Side-chain changes in a minibinder against a Cro/C1-type HTH protein

The binder covers a mixed surface of strands, loops and helices on its target, a Cro/C1-type HTH DNA-binding domain-containing protein from Bacillales. Hydrophobic side chains lie there among charged residues and exposed backbone groups. All structures and outcomes below are model predictions, and none has been checked by experiment.

Target sequence: MRKVRCNLKAILEERGMEQKELAQITGIREATISELCRDINKMFPRTVIDKIADALQIDDINLLISIQDEKDGSRSE

Starting design, a 73-residue minibinder: SGESAKENERSMKEIAKDPDKGNRFMVRTFDRSDEIARKNGRPKASVKDFSEVYDEVEPISAKEARAEAAANQ

Structure prediction before any mutation:
Amino acid sequence: MRKVRCNLKAILEERGMEQKELAQITGIREATISELCRDINKMFPRTVIDKIADALQIDDINLLISIQDEKDGSRSE
Amino acid sequence: SGESAKENERSMKEIAKDPDKGNRFMVRTFDRSDEIARKNGRPKASVKDFSEVYDEVEPISAKEARAEAAANQ
């Protein structure tokens, strides 16, 4: 079973950016950003992803979103 | 306006309500974006690749309905 993970919380922590700051920059609801950081949503609207990546200057989707492959097990150790 | 846009929007709302369906949609979209990147000679999918594929991926609920119908026949 493969699961989608959102790395937004770690990215914001690394950059020292608050969730509300990202909301202000992107125009995205703070609640939506909070849900992404808590990794509780398994589906992310396209426009949300685009706006966050642009605000954070992320070009590599793998930095923002990753897939964990439980069937393979190699990443979970 | 567009009928297709409304059907996709409704399907996206249903997928967002179901964590398992949302996960499968995102995994498929990610896999497709990797394919596009490789086809264009890029080792990693970009955000742009993901966004373009996102619009191409058929709503999972509609695709699952067709797959289940075929499996039942």

Each round alters the working design, meaning the best design so far, and is compared with it. Target residues are labelled as such, and all others belong to the binder.

Round 1 puts tyrosine in place of Ile15, which grazes target Met43 from helix 1, and tryptophan in place of Tyr54 in helix 3. Tyr54 hydrogen-bonds to the backbone of target Phe44 and rests against target Pro45 and Arg46. The variant is predicted to be a comparable hit to the working design. Both new rings meet target Met43, and Trp54 also covers target Phe44, Pro45 and Arg46, so added packing may offset the lost hydrogen bond.

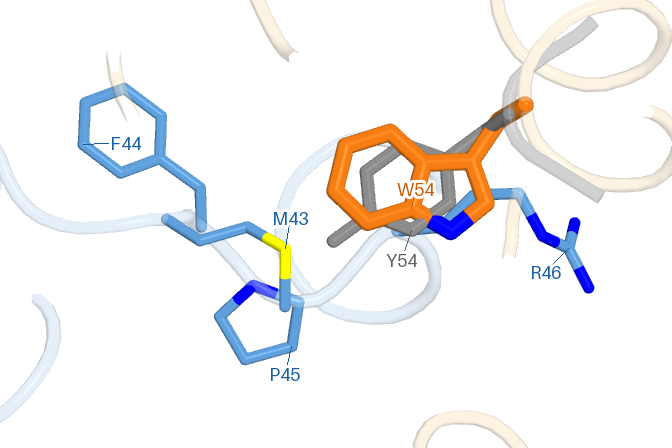
Tryptophan in place of Tyr54 beside target Met43, Phe44, Pro45 and Arg46, with the old side chain gray, the new one orange and target residues blue. Throughout, dashed lines are the polar contacts of just the one model drawn; some don't hold up in repeat predictions, and the text doesn't count them.

Round 2 puts leucine in place of both Asp31, a helix 2 residue salt-bridged to target Arg2, and Phe50, which lies against target Ile49, Ile61 and Ile65 from helix 3. In a word, the prediction is worse. The binder cannot be placed reliably on the target. Losing the charge pair, the large ring or both could be responsible.

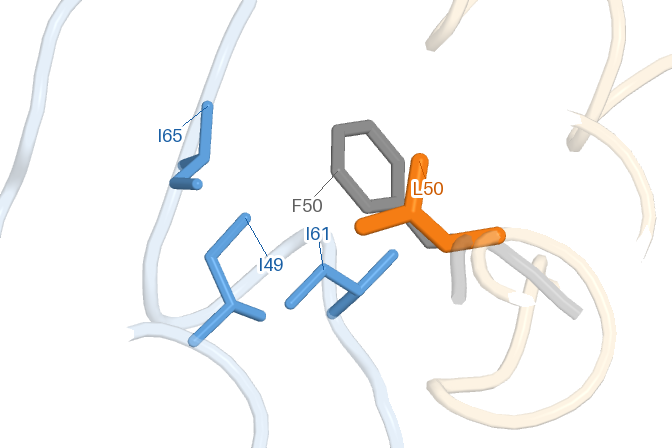
Leucine in place of Phe50, with target Ile49, Ile61 and Ile65.

Round 3 tries valine in place of Ile15, at the fringe of target Met43. With this change, predicted affinity stays put. Val15 settles against that methionine, but the contact seems to add little.

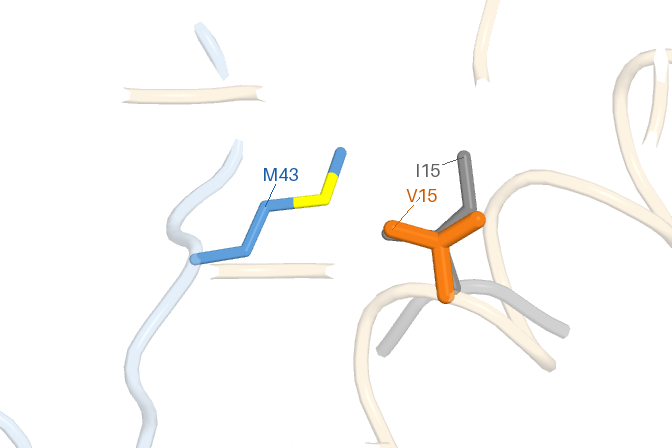
Valine in place of Ile15, with target Met43.

Round 4 puts glutamine in place of Asp55, which lies along target Arg46 from helix 3 and forms a salt bridge with it. The modelled binder appears to bind just as tightly. Gln55 still touches the arginine without pairing charges, suggesting that this bridge is dispensable.

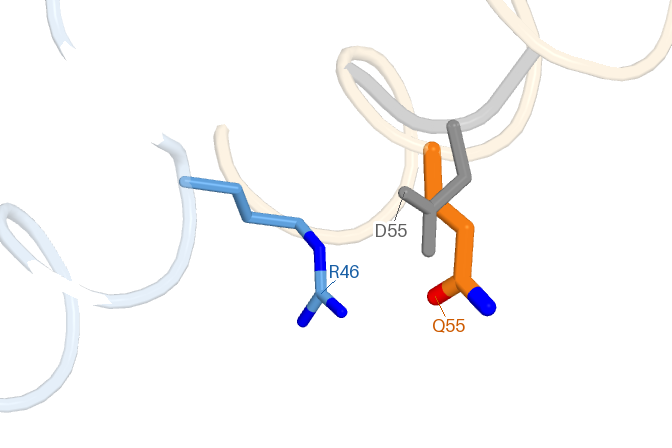
Glutamine in place of Asp55, with target Arg46.

Round 5 places isoleucine in place of Val27, a helix 2 neighbour of target Arg2. This binder is expected to grip the target about as well. The extra carbon extends the contact to target Val4, apparently too small an addition to matter.

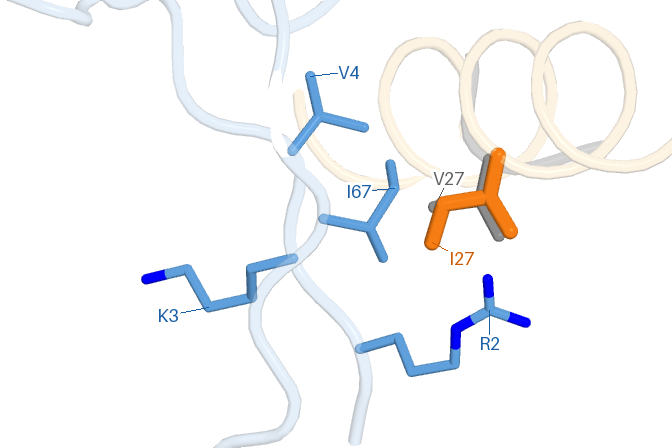
Isoleucine in place of Val27, with target Arg2, Lys3, Val4 and Ile67.

Round 6 combines arginine in place of Met26 with leucine in place of Val47. Met26, in helix 2, contacts target Val4, Met43 and Phe44. Val47, in helix 3, nestles among target Ala53, Ile58, Asp59 and Ile61 and shares a backbone hydrogen bond with that aspartate. The result is a far weaker predicted hit, with no dependable bound arrangement. A charge in a hydrophobic patch and crowding at the valine site are both plausible causes, and the round cannot separate them.

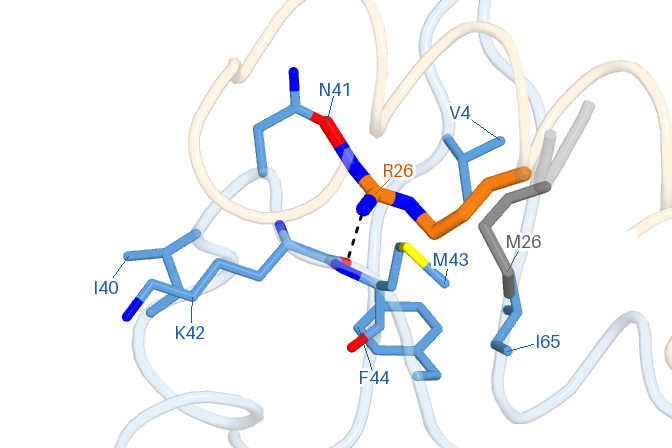
Arginine in place of Met26, with target residues including Val4, Met43 and Phe44.

Round 7 puts leucine in place of Asn23 and glutamine in place of Met26. Asn23, in helix 2, hydrogen-bonds to the backbone of target Arg2 and Val4 and touches target Lys3 and Lys42, while Met26 occupies the patch just described. The computed effect is best summed up as neutral. Leu23 touches only target Val4, whereas Gln26 keeps the methionine's partners and hydrogen-bonds to the backbone of target Phe44. That bond, along with small shifts elsewhere, may compensate for those lost.

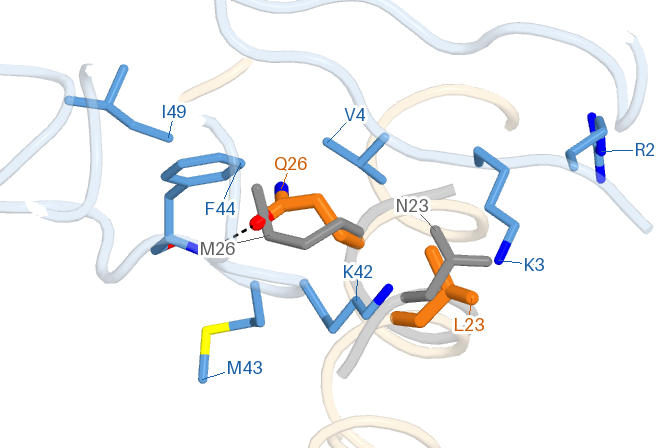
Glutamine in place of Met26 and leucine in place of Asn23, with target residues including Arg2, Val4, Met43 and Phe44.

Round 8 pairs phenylalanine in place of Ile15, which skims target Met43, with glutamine in place of Asp55, the salt-bridge partner of target Arg46. Affinity is expected to hold steady. Phe15 finds no lasting contact and Gln55 again lies along the arginine, consistent with round 4.

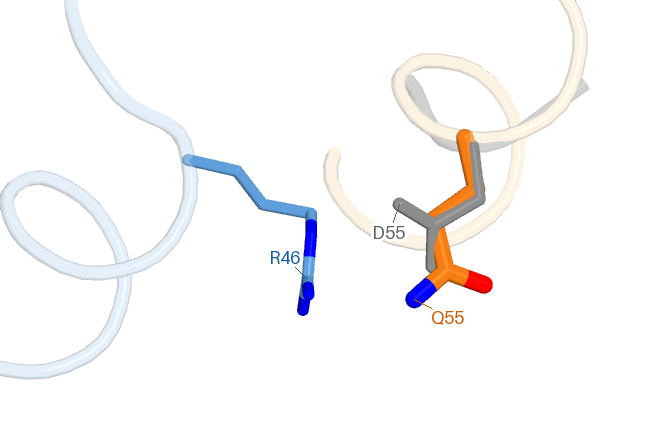
Glutamine in place of Asp55, beside target Arg46.

Round 9 tries glutamate in place of Pro19, a helix 2 residue just within reach of target Lys42. Binding appears equally tight in the model. Glu19 also only brushes the lysine, so the opposite charges probably gain little from each other.

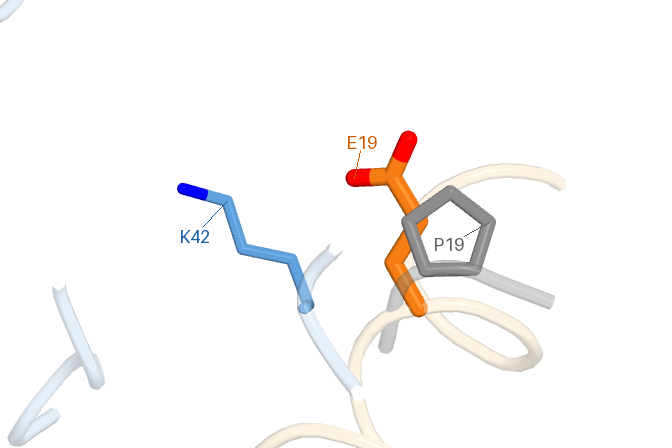
Glutamate in place of Pro19, with target Lys42.

Round 10 puts threonine in place of Ser46, a loop residue in marginal contact with target Asp59 and Ile61. The predicted grip is about the same. Thr46 remains equally peripheral, which may explain why. The starting sequence is still the working design.

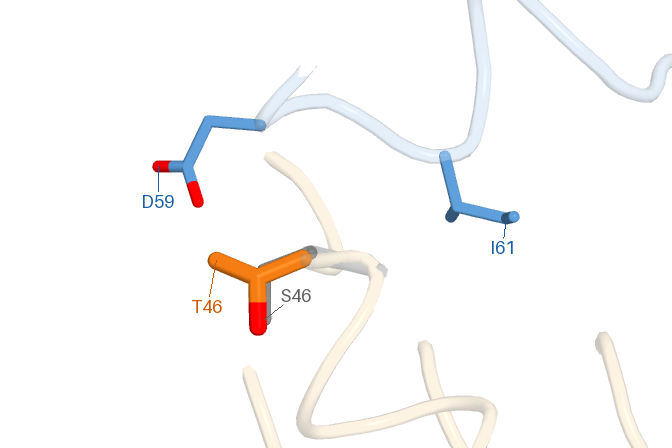
Threonine in place of Ser46, with target Asp59 and Ile61.

Round 11 introduces alanine in place of Gly22, which scarcely reaches target Lys42 and Met43 from helix 2. This binder is a stronger predicted hit and becomes the working design. Ala22 rests against both residues and Ala16 now meets target Met43, although Lys44 loses its packing against target Asp60. The methyl group may fill a small gap, and alanine generally steadies a helix better than glycine does.

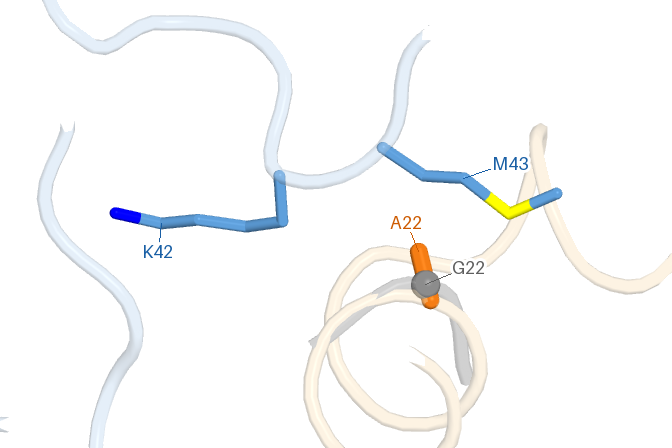
Alanine in place of Gly22, with target Lys42 and Met43.

Round 12 puts tyrosine in place of Met12, which leans on target Met43 from helix 1. The computed verdict, in a word, is worse. Tyr12 hydrogen-bonds to the backbone of target Met43 and spreads onto target Phe44 and Pro45. Ile15 and Lys44 gain contact, while Ala16 loses it. These mostly richer contacts do not explain the decline.

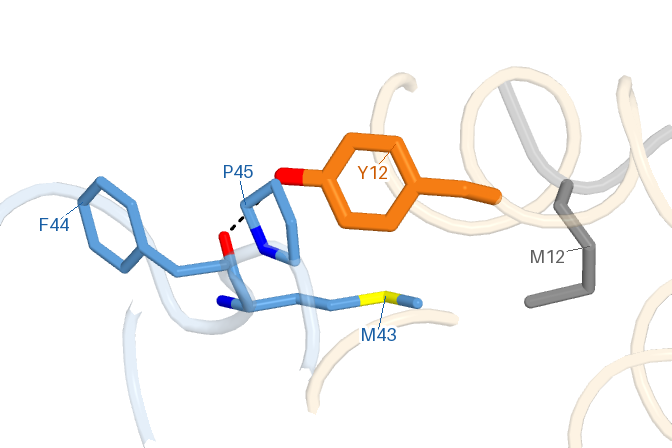
Tyrosine in place of Met12, with target Met43, Phe44 and Pro45.

Round 13 tries histidine in place of Phe30, whose ring projects from helix 2 against target Ile61, Asn62, Ile65 and Ile67. Affinity is predicted to increase, and His30 joins Ala22 in the working design. The histidine stays against target Ile65 and Ile67 while hydrogen-bonding to target Asn62 and the backbone of target Ile65. Nearby, Met26 reaches target Ile65 and Ala22 slips off target Met43. A polar ring probably suits this site because it satisfies groups that phenylalanine can only cover.

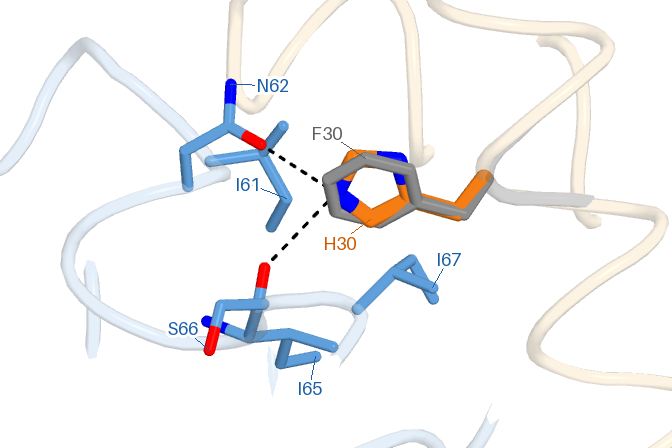
Histidine in place of Phe30, with target Ile61, Asn62, Ile65, Ser66 and Ile67.

Round 14 puts valine in place of Ile15, which still grazes target Met43. The modelled binder appears to bind far less tightly. Val15 rests on the methionine just as in the neutral round 3, so the contact does not account for the drop. The background, now carrying Ala22 and His30, may matter.

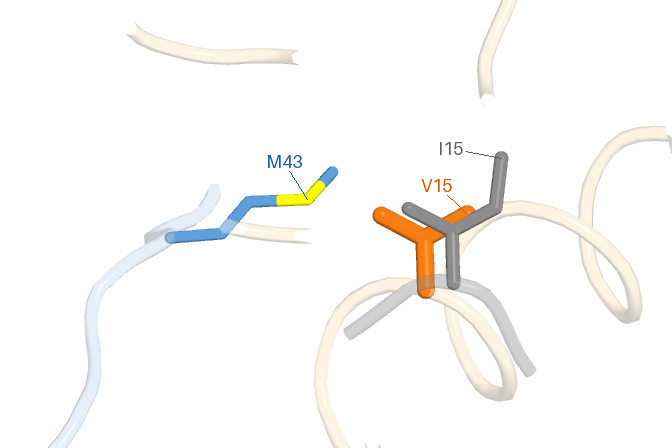
Valine in place of Ile15, beside target Met43.

Round 15 introduces tryptophan in place of Asn23, the hydrogen-bond partner of the target backbone at Arg2 and Val4. This binder is predicted to grip worse. Trp23 gives up those bonds to touch target Met1 and Asn41, and neighbouring contacts shift. Round 7 tolerates the same loss, so the difference may lie in the bulk of tryptophan or the absence of a compensating Gln26.

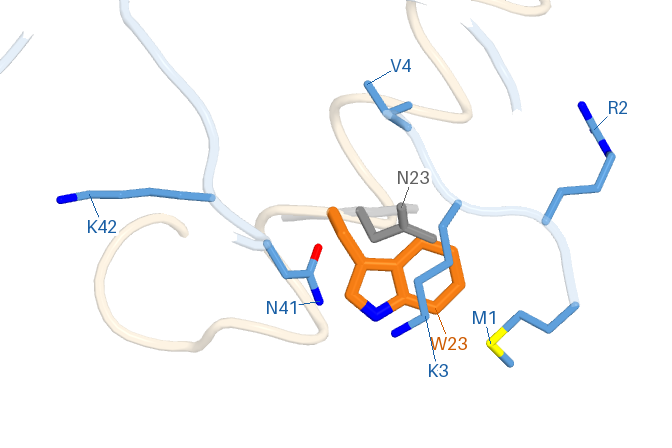
Tryptophan in place of Asn23, with target Met1, Arg2, Lys3, Val4, Asn41 and Lys42.

Round 16 combines glycine in place of Ala22, which now rests only on target Lys42, with tyrosine in place of Glu58, a helix 3 residue without a stable target contact. The pair gives a stronger predicted hit, and both changes are carried forward. Tyr58 lies against target Met43, Gly22 merely skims target Lys42 and Met43, and Met26 leaves target Ile65. Aromatic rings pair well with methionine, which offers a possible reason, but neither change is tested alone in this background.

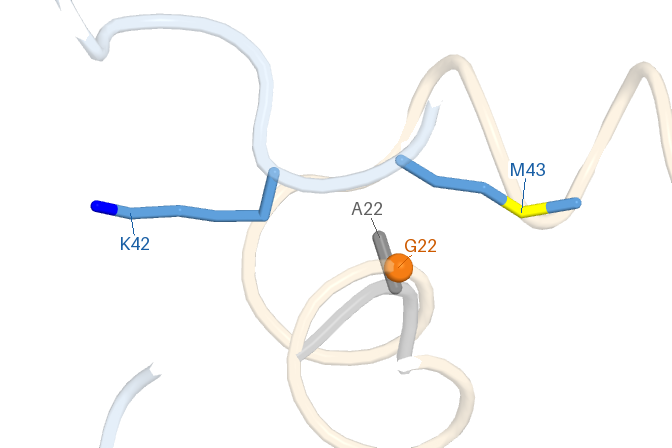
Glycine in place of Ala22, with target Lys42 and Met43.

Round 17 tries valine in place of Ile15, again at the edge of target Met43. In a word, the prediction is neutral, and Ile15 stays. Val15 hardly reaches the methionine, and His30 picks up target Ile61. Taken with rounds 3 and 14, this suggests that the effect of valine depends on the surrounding sequence.

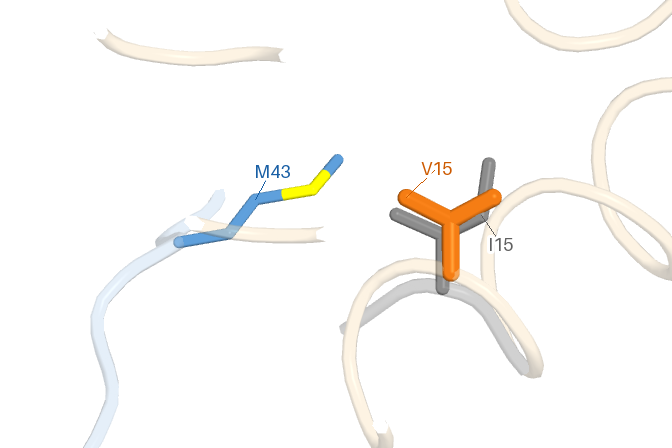
Valine in place of Ile15, near target Met43.

The best design overall is that of round 16, which ranks far above the start and has a confidently modelled interface. Because position 22 returns to glycine, it differs from the start only by histidine in place of Phe30 and tyrosine in place of Glu58.

Final design: SGESAKENERSMKEIAKDPDKGNRFMVRTHDRSDEIARKNGRPKASVKDFSEVYDEVYPISAKEARAEAAANQ

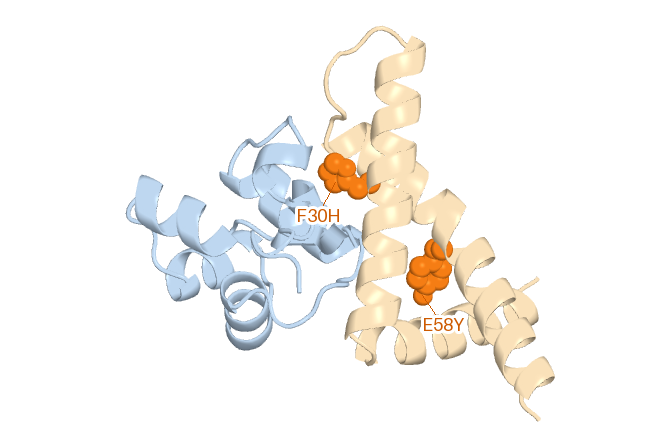
The whole final complex, with the target pale blue, the binder pale orange and the side chains that differ from the start as orange spheres.

The predictions favor a binder that combines hydrophobic packing with hydrogen bonds to the target's exposed backbone. The clearest preference is for histidine at position 30, a ring that can bond to target Asn62 and Ile65. Asn23, Ala45, Val47 and Tyr54 also bond to the target backbone. Met12, Ala16, Phe25, Met26 and Tyr58 gather nonpolar surface around target Met43, while Val47 and Phe50 cover the region of target Ile61. Asp31, Lys44 and Asp55 pair with target Arg2, Asp60 and Arg46, respectively, although glutamine serves equally well at position 55. Both small residues tried at position 22 feature in improved designs.

The predictions disfavor tyrosine at position 12, tryptophan at 23 and, in one background, valine at 15. They also disfavor arginine at 26 together with leucine at 47, and leucines at 31 and 50 together. The peripheral changes at positions 19 and 46 bring no predicted gain, and extra contact alone is an unreliable guide to improvement on this target.